Biochemist: The site on UPF0146 protein IPdc08_01798 mixes a phenylalanine, prolines and a leucine with acidic groups and a lysine. How does a nanobody cover the greasy parts while giving the charges suitable partners? Here are the sequences, each numbered straight along its chain, without an antibody scheme.

Target: MQEILEYILKNYSSASKIVEVGVGNHTEVLTKLKEKIDGEVTGVDIKDLKGIDRDDIFNPKLEIYRRAELIYAIRPEPELYPALKKIARYVKADLIIRPFSGDCCLDIEGLKLVNYGREFFYIMKG

Starting nanobody: EVQLVESGGGVVQPGGSLRLSCVASRIISSIENAAWYRQTPGNQRDWLATILADGIKGYADSVKGRFTVSRDNAKNTVYLQMNSLRPEDTALYYCRDLNRLYWGQGTLVTVSS

Computed backbone of the complex, before any changes:
């Protein structure tokens, strides 16, 4: 979790808009990014959660994502990968996915594995 | 009553093929975004494939090249074509409507010599 925060701060600190998909109850990264990045940082989830925009990535409200420079997801369920790639490509955002440790059965086509610290991410450039 | 019905399962030899179907009940006007999963006894339900409403598809690495997801909107049906079946493909297969989070009851596929 901390490695993805450090990676984003290092590589996207000047981004004007960043979106986290599937925030759930784990708001630590989102909160820290909002504190440290001057641009717009928002989180979405299919659930109606405090401080989080409600959105269904399978039927997305495109204005949430439009002009995002980065979309990221932390341990998303495997079925979300095609929808995450679709929205990132449509709005021309970079995509970072931090998978579950030991995940199999993923749609990693078009994603590049990047090692950072003790973790790895799947990254697709916009 | 809102329900998805999987069909097309059965017993097949290794190397064989099956086509699974997933049909929405009349209460659901159409399946929008759908996915296929499989499960062996225990608590492993593995994602296999997703087909989005606009026809974009994604596959788990383990089935890519062997399985094909497709849809026929006129029949309100989603399909999973399974080729080159192996004994390890033996499982209960489920479809899911990803927008409405509905599951079907499953259809059993047995691959044995």
């Amino acid at each position: 979790m901390q490695e993805i925060l450090e990676y984003i701060l290092k590589n996207y600190s000047s981004a004007s808009k960043i979106v986290e998909v599937g925030v759930g109850n784990h708001t630590e990264v989102l909160t820290k990014l909002k504190e440290k990045i001057d641009g717009e940082v928002t989180g979405v989830d299919i659930k109606d959660l405090k401080g989080i925009d409600r959105d269904d990535i399978f039927n997305p409200k495109l204005e949430i994502y439009r002009r995002a420079e980065l979309i990221y997801a932390i341990r998303p369920e495997p079925e979300l990968y095609p929808a995450l790639k679709k929205i990132a490509r449509y709005v021309k955002a970079d995509l970072i996915i931090r998978p579950f440790s030991g995940d199999c059965c993923l749609d990693i086509e078009g994603l590049k594995l990047v090692n950072y610290g003790r973790e790895f991410f799947y990254i697709m450039k916009g | 009553e809102v329900q998805l019905v999987e069909s097309g399962g059965g017993v097949v030899q290794p190397g064989g093929s099956l086509r699974l179907s997933c049909v929405a009940s009349r209460i659901i006007s159409s399946i929008e975004n759908a996915a296929w999963y499989r499960q062996t006894p225990g608590n492993q339900r593995d994602w296999l494939a997703t087909i989005l409403a606009d026809g974009i598809k994604g596959y788990a690495d383990s089935v890519k090249g062997r399985f094909t997801v497709s849809r026929d909107n006129a029949k309100n049906t989603v399909y999973l074509q399974m080729n080159s079946l192996r004994p390890e493909d033996t499982a209960l297969y489920y479809c899911r409507d990803l927008n409405r989070l509905y599951w079907g009851q499953g259809t059993l596929v047995t691959v044995s010599s």

Structural biologist: On the target, P78, E79, P82, A83 and K86 lie in helices, while D56, F58, N59, L106 and D107 lie in loops. The nanobody meets them with both its CDR loops and its framework. Every structure and outcome here is a computed prediction, with no laboratory measurement behind it.

Biochemist: The binder's D54 in CDR2 forms a salt bridge with target K86. In CDR3, R96 pairs with target E79 and N99 hydrogen-bonds to target D56. Is D54E/R96P/N99K likely to make it stickier?

Structural biologist: No, likely far less sticky, with no reliable pose. Proline cannot replace arginine's salt bridge, which may matter, but the three mutations share the blame.

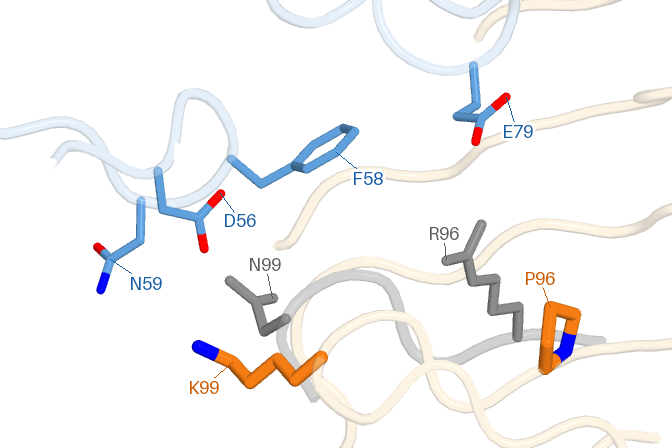
N99K and R96P, overlaid on the earlier pose near target D56, F58, N59 and E79, with old side chains gray, new ones orange and target residues blue. Throughout, dashed lines are the polar contacts of just the one model drawn; some don't hold up in repeat predictions, and the text doesn't count them.

Biochemist: L98 in CDR3 rests against the target's F58. Would L98P bind any differently from the starting design?

Structural biologist: Yes, much more weakly by prediction, and the model cannot place it confidently. Proline shortens the side chain and restricts the backbone, which this version of the loop may not accommodate.

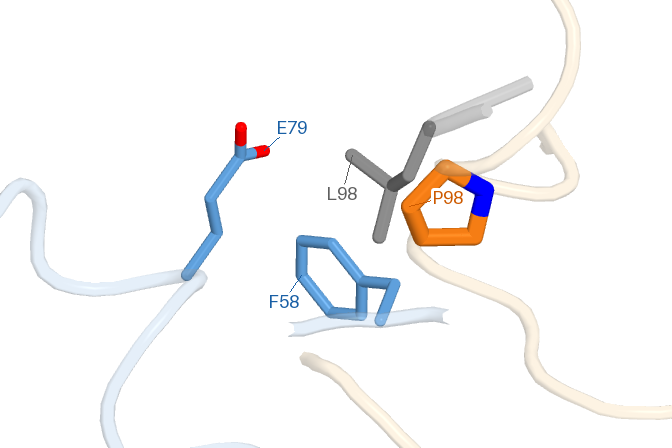
L98P with target F58 and E79.

Biochemist: N33 in CDR1 lies against target F58 and hydrogen-bonds to its backbone. Y59 in CDR2 grazes target L106 and D107, and N99 bonds to target D56. Would N33Q/Y59F/N99Q tighten or loosen the grip?

Structural biologist: Loosen it greatly, the model says, leaving no dependable pose. Each glutamine carries its amide one carbon farther out and might overshoot its partner, though no mutation is isolated here.

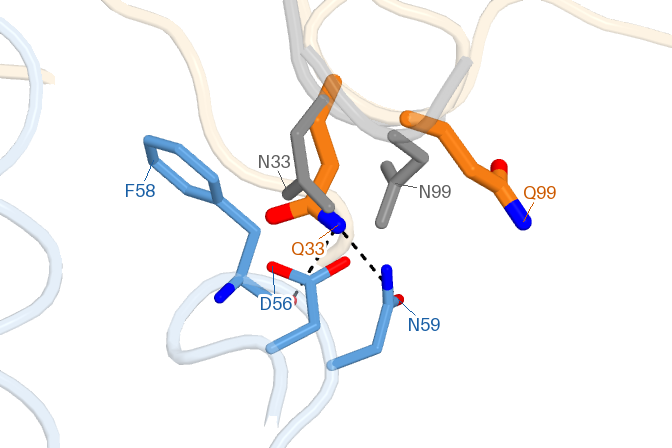
N33Q and N99Q with target D56, F58 and N59.

Biochemist: The binder's G58, in CDR2, only brushes target P82 and D107. Is G58R likely to be stickier?

Structural biologist: No, likely much less sticky, with no settled pose. Arginine could in principle pair with D107, but there may be no room for it.

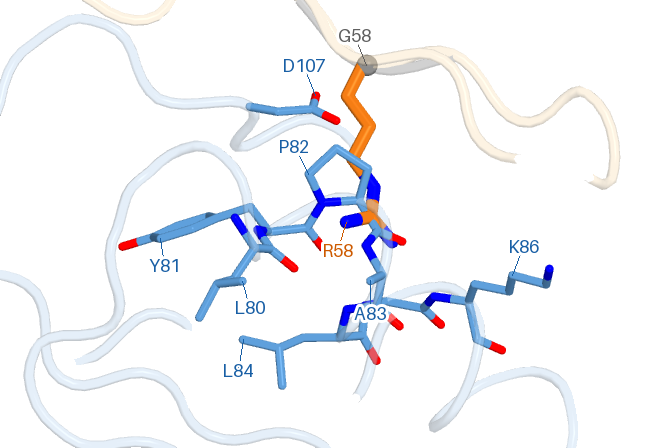
G58R, overlaid on the earlier pose beside target L80 through K86 and D107.

Biochemist: Back to N33, which touches both target F58 and its backbone. Would N33F change the binding?

Structural biologist: Yes, it is predicted to be far weaker, and the placement is uncertain. A phenyl ring cannot make the hydrogen bond, and extra hydrophobic surface apparently does not compensate.

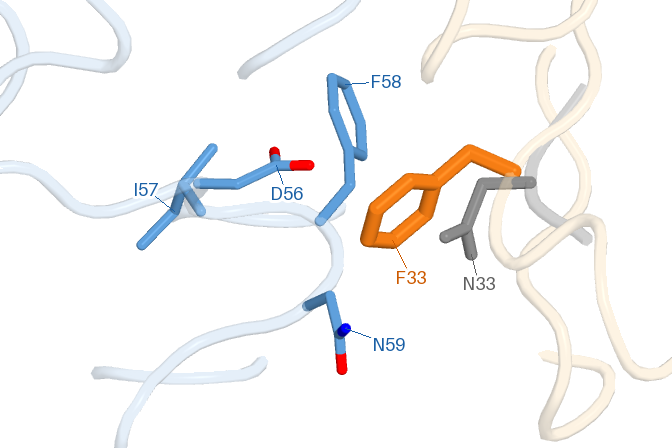
N33F, overlaid on the earlier pose near target D56, I57, F58 and N59.

Biochemist: Would G58T, at that glycine skimming target P82 and D107, tighten or loosen the grip?

Structural biologist: Loosen it sharply in the model, with no convincing pose. Even a small branched side chain may crowd this spot or strain a backbone suited to glycine.

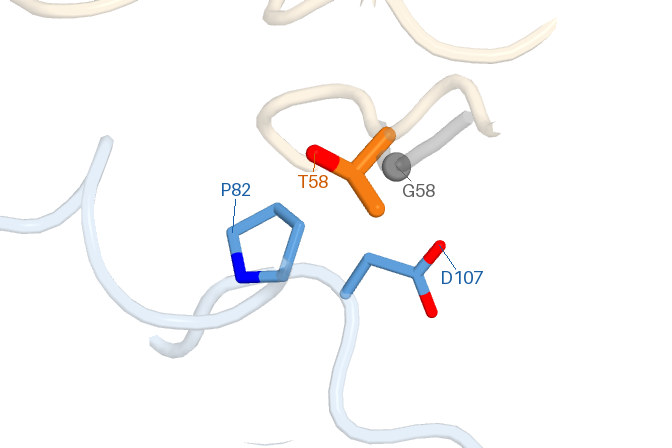
G58T with target P82 and D107.

Biochemist: The binder's I56, in CDR2, lies against target K86. Is I56K likely to add stickiness?

Structural biologist: No, a large drop is expected, and no firm pose emerges. It presumably trades a nonpolar contact for repulsion between two lysines.

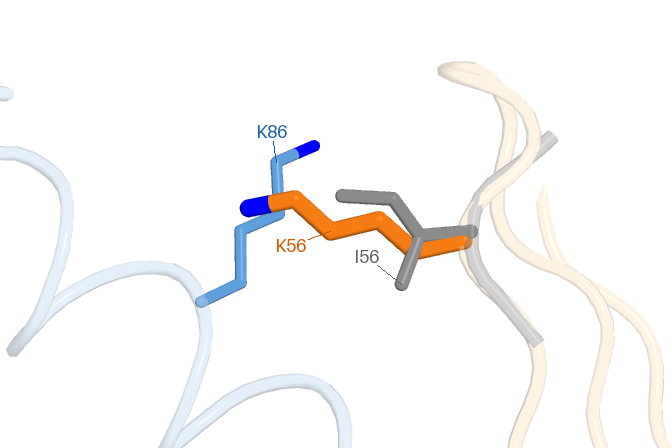
I56K, overlaid on the earlier pose beside target K86.

Biochemist: T50 in CDR2 sits against target P82. Would T50W bind any differently?

Structural biologist: Yes, far more weakly by prediction, without a trustworthy pose. Tryptophan often stacks well on proline, but here it is probably too bulky to fit against the helix.

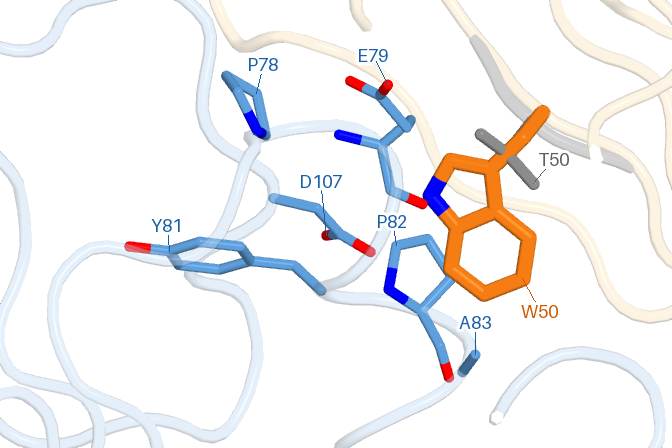
T50W, overlaid on the earlier pose near target P78, E79, Y81, P82, A83 and D107.

Biochemist: E32 in CDR1 has no steady contact, Y59 grazes target L106 and D107, and N99 bonds to target D56. Would E32Q/Y59L/N99S tighten or loosen the grip?

Structural biologist: Tighten it, by prediction, so this mutant becomes the best design so far. Q32 still has no steady partner, L59 remains marginal, and S99 only brushes target D56 and N59. Framework D46 gains contact with target C105. Removing a negative charge might help against an acidic site, but the contacts don't explain the gain or single out one mutation.

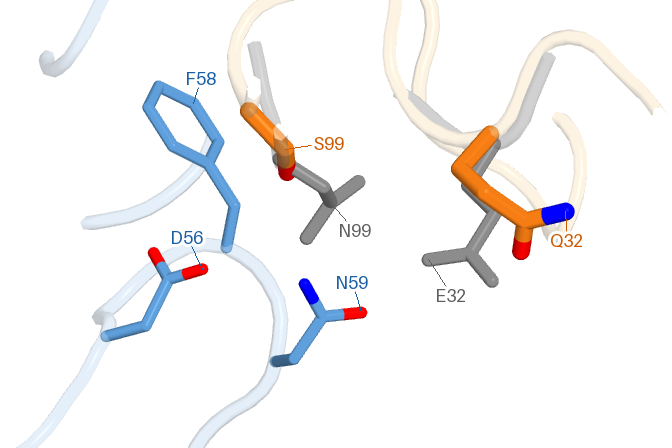
N99S and E32Q with target D56, F58 and N59.

Biochemist: On that new background, is G58D, replacing the glycine near target P82 and D107, likely to be stickier?

Structural biologist: No, likely far less sticky, with no secure pose. Repulsion from D107 could contribute, but positive, neutral and negative replacements all fare badly, which points to space or backbone shape.

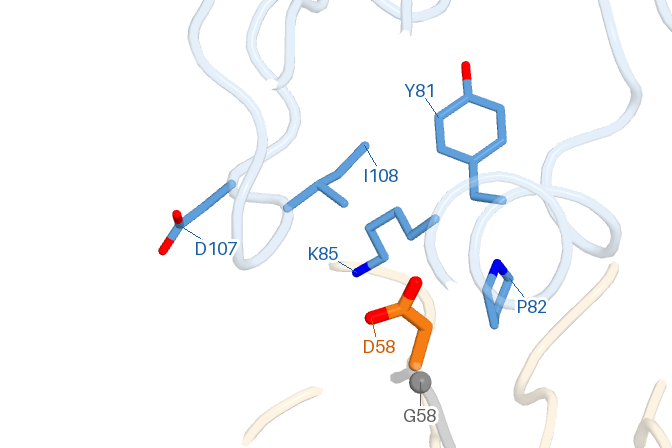
G58D with target Y81, P82, K85, D107 and I108.

Biochemist: N33 now hydrogen-bonds to target N59 as well as to the F58 backbone, and still leans on F58. Would N33T bind differently?

Structural biologist: Yes, much more weakly in the model. T33 keeps touching F58 but makes neither hydrogen bond. The framework also loses contacts: D46 with target C105, W47 with P82, and D61's backbone bond with L106. Asparagine's amide may help position the whole binder.

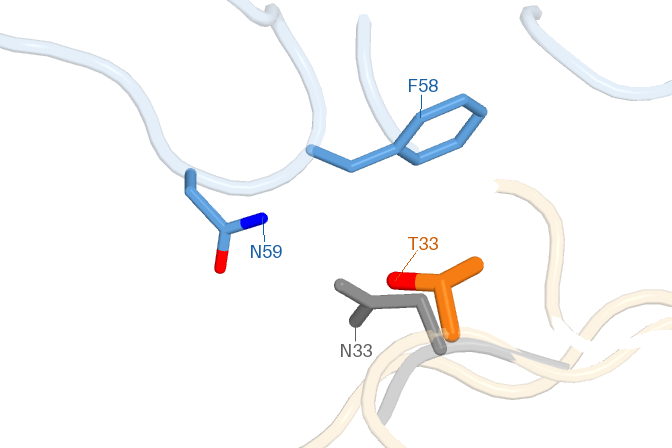
N33T with target F58 and N59.

Biochemist: L98 now touches both F58 and E79 on the target. Would L98Y tighten or loosen the grip?

Structural biologist: Loosen it greatly, by prediction, with no clear pose. The long aromatic side chain may not fit between those two residues.

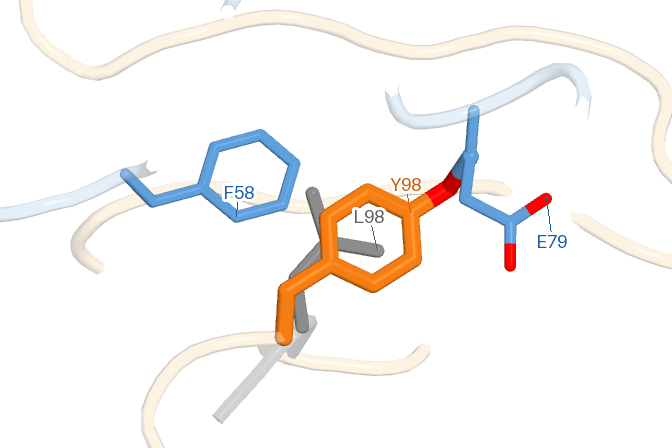
L98Y with target F58 and E79.

Biochemist: Take that same leucine, against target F58 and E79, in the design carrying E32Q/Y59L/N99S. Is L98P likely to make it stickier?

Structural biologist: Yes, likely stickier, and it is now the best design so far. P98 keeps F58 and gives up E79. In the framework, K64 gains a salt bridge with target D107, and D61 and S62 reach target C105, while D46 leaves C105 and W47 leaves C105 and L106. The same mutation badly hurts the starting design in the model, so background matters. Perhaps the neighboring S99 lets the loop accept proline, but that is not tested alone.

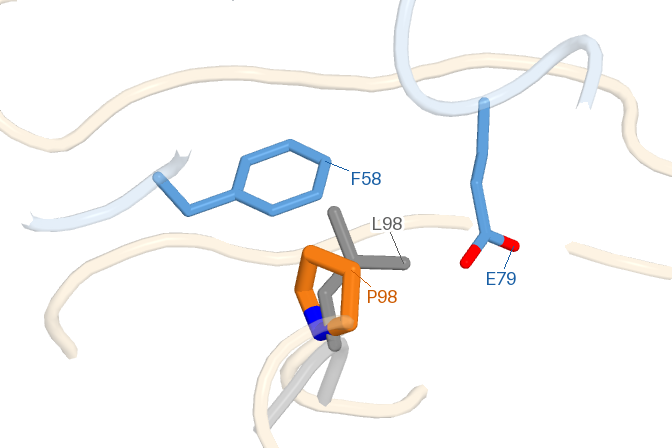
L98P with target F58 and E79.

Biochemist: With P98 kept, the binder's L59 still only skims target L106 and D107. Would L59N bind any differently?

Structural biologist: Yes, far more weakly, the model predicts. N59 in the binder is just as marginal, but K64's salt bridge with target D107 becomes a simple touch, and A60 and S62 leave target C105. D54 gains some packing with target K86. A nonpolar residue at 59 may support the adjoining framework.

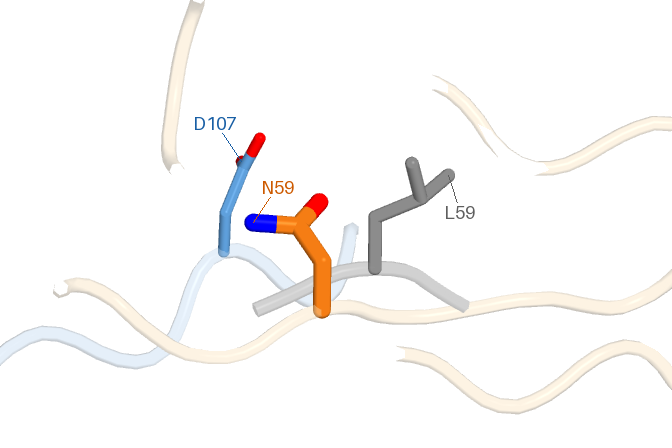
L59N with target D107.

Biochemist: L52 in CDR2 contacts target F58 and K86. Would L52F tighten or loosen the grip?

Structural biologist: Tighten it, by prediction, making this the best design so far. F52 keeps both partners and adds target P82 and A83, although T50 leaves P82, and D61 and S62 leave C105. The broader ring seems to span the space between the target's F58 loop and its helix.

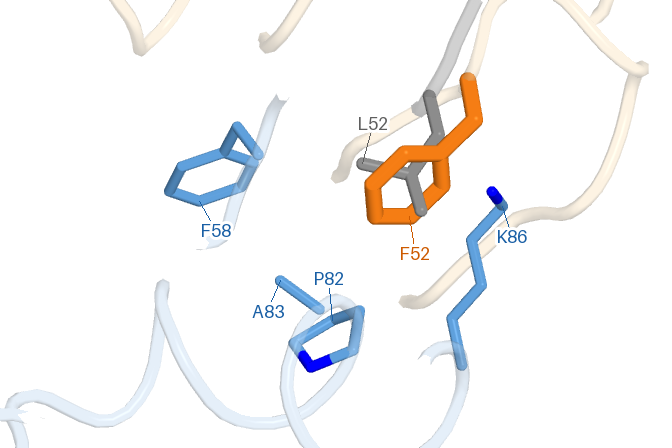
L52F with target F58, P82, A83 and K86.

Biochemist: In that design, N33 still hydrogen-bonds to the backbone of target F58. Is N33D likely to be stickier?

Structural biologist: No, likely far less sticky, with no reliable pose. Aspartate is about the same size but negatively charged, and it cannot donate a hydrogen bond. Taken with the other replacements, this suggests the position needs a neutral amide of asparagine's reach.

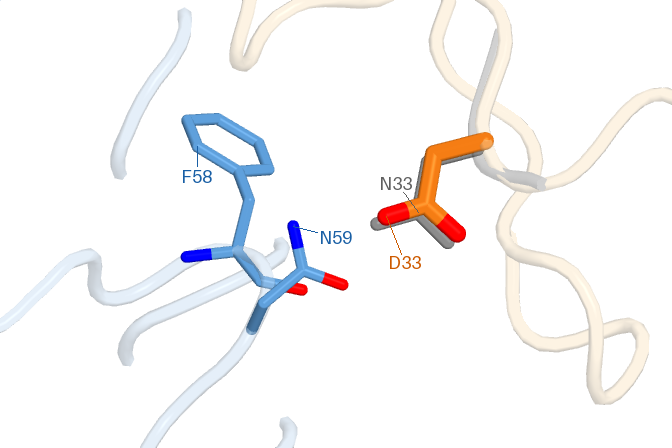
N33D, overlaid on the earlier pose near target F58 and N59.

Biochemist: Which design comes out best overall?

Structural biologist: The one carrying E32Q/L52F/Y59L/L98P/N99S. It is predicted to bind far better than the start, with a confidently modelled interface.

Its sequence: EVQLVESGGGVVQPGGSLRLSCVASRIISSIQNAAWYRQTPGNQRDWLATIFADGIKGLADSVKGRFTVSRDNAKNTVYLQMNSLRPEDTALYYCRDPSRLYWGQGTLVTVSS

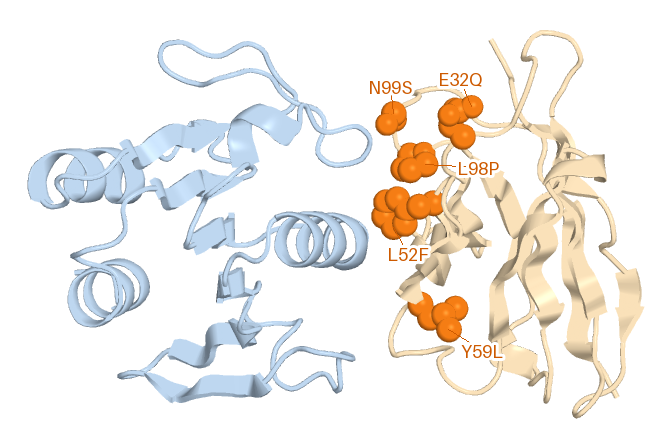
The whole final complex, with the target pale blue, the binder pale orange and side chains that differ from the start as orange spheres.

Biochemist: So what does this target want from a binder?

Structural biologist: The predictions favor surrounding target F58 with an aromatic ring at binder position 52, a compact proline at 98 and asparagine at 33 to bond to its backbone. The proline is favored only alongside E32Q/Y59L/N99S, and in the final model that serine hydrogen-bonds to target D56 and N59. Binder W47 covers target P78, E79 and P82, while I56 lies along K86.

The target's charges have matching partners: binder R96 and Y37 for E79, D54 for K86, and K64 for D107, though none of these is tested alone. The predictions also favor keeping the binder's glycine at 58 and leucine over asparagine at 59. They argue against replacing N33, putting tryptophan at 50 or tyrosine at 98, and placing a positive charge at 56, beside target K86.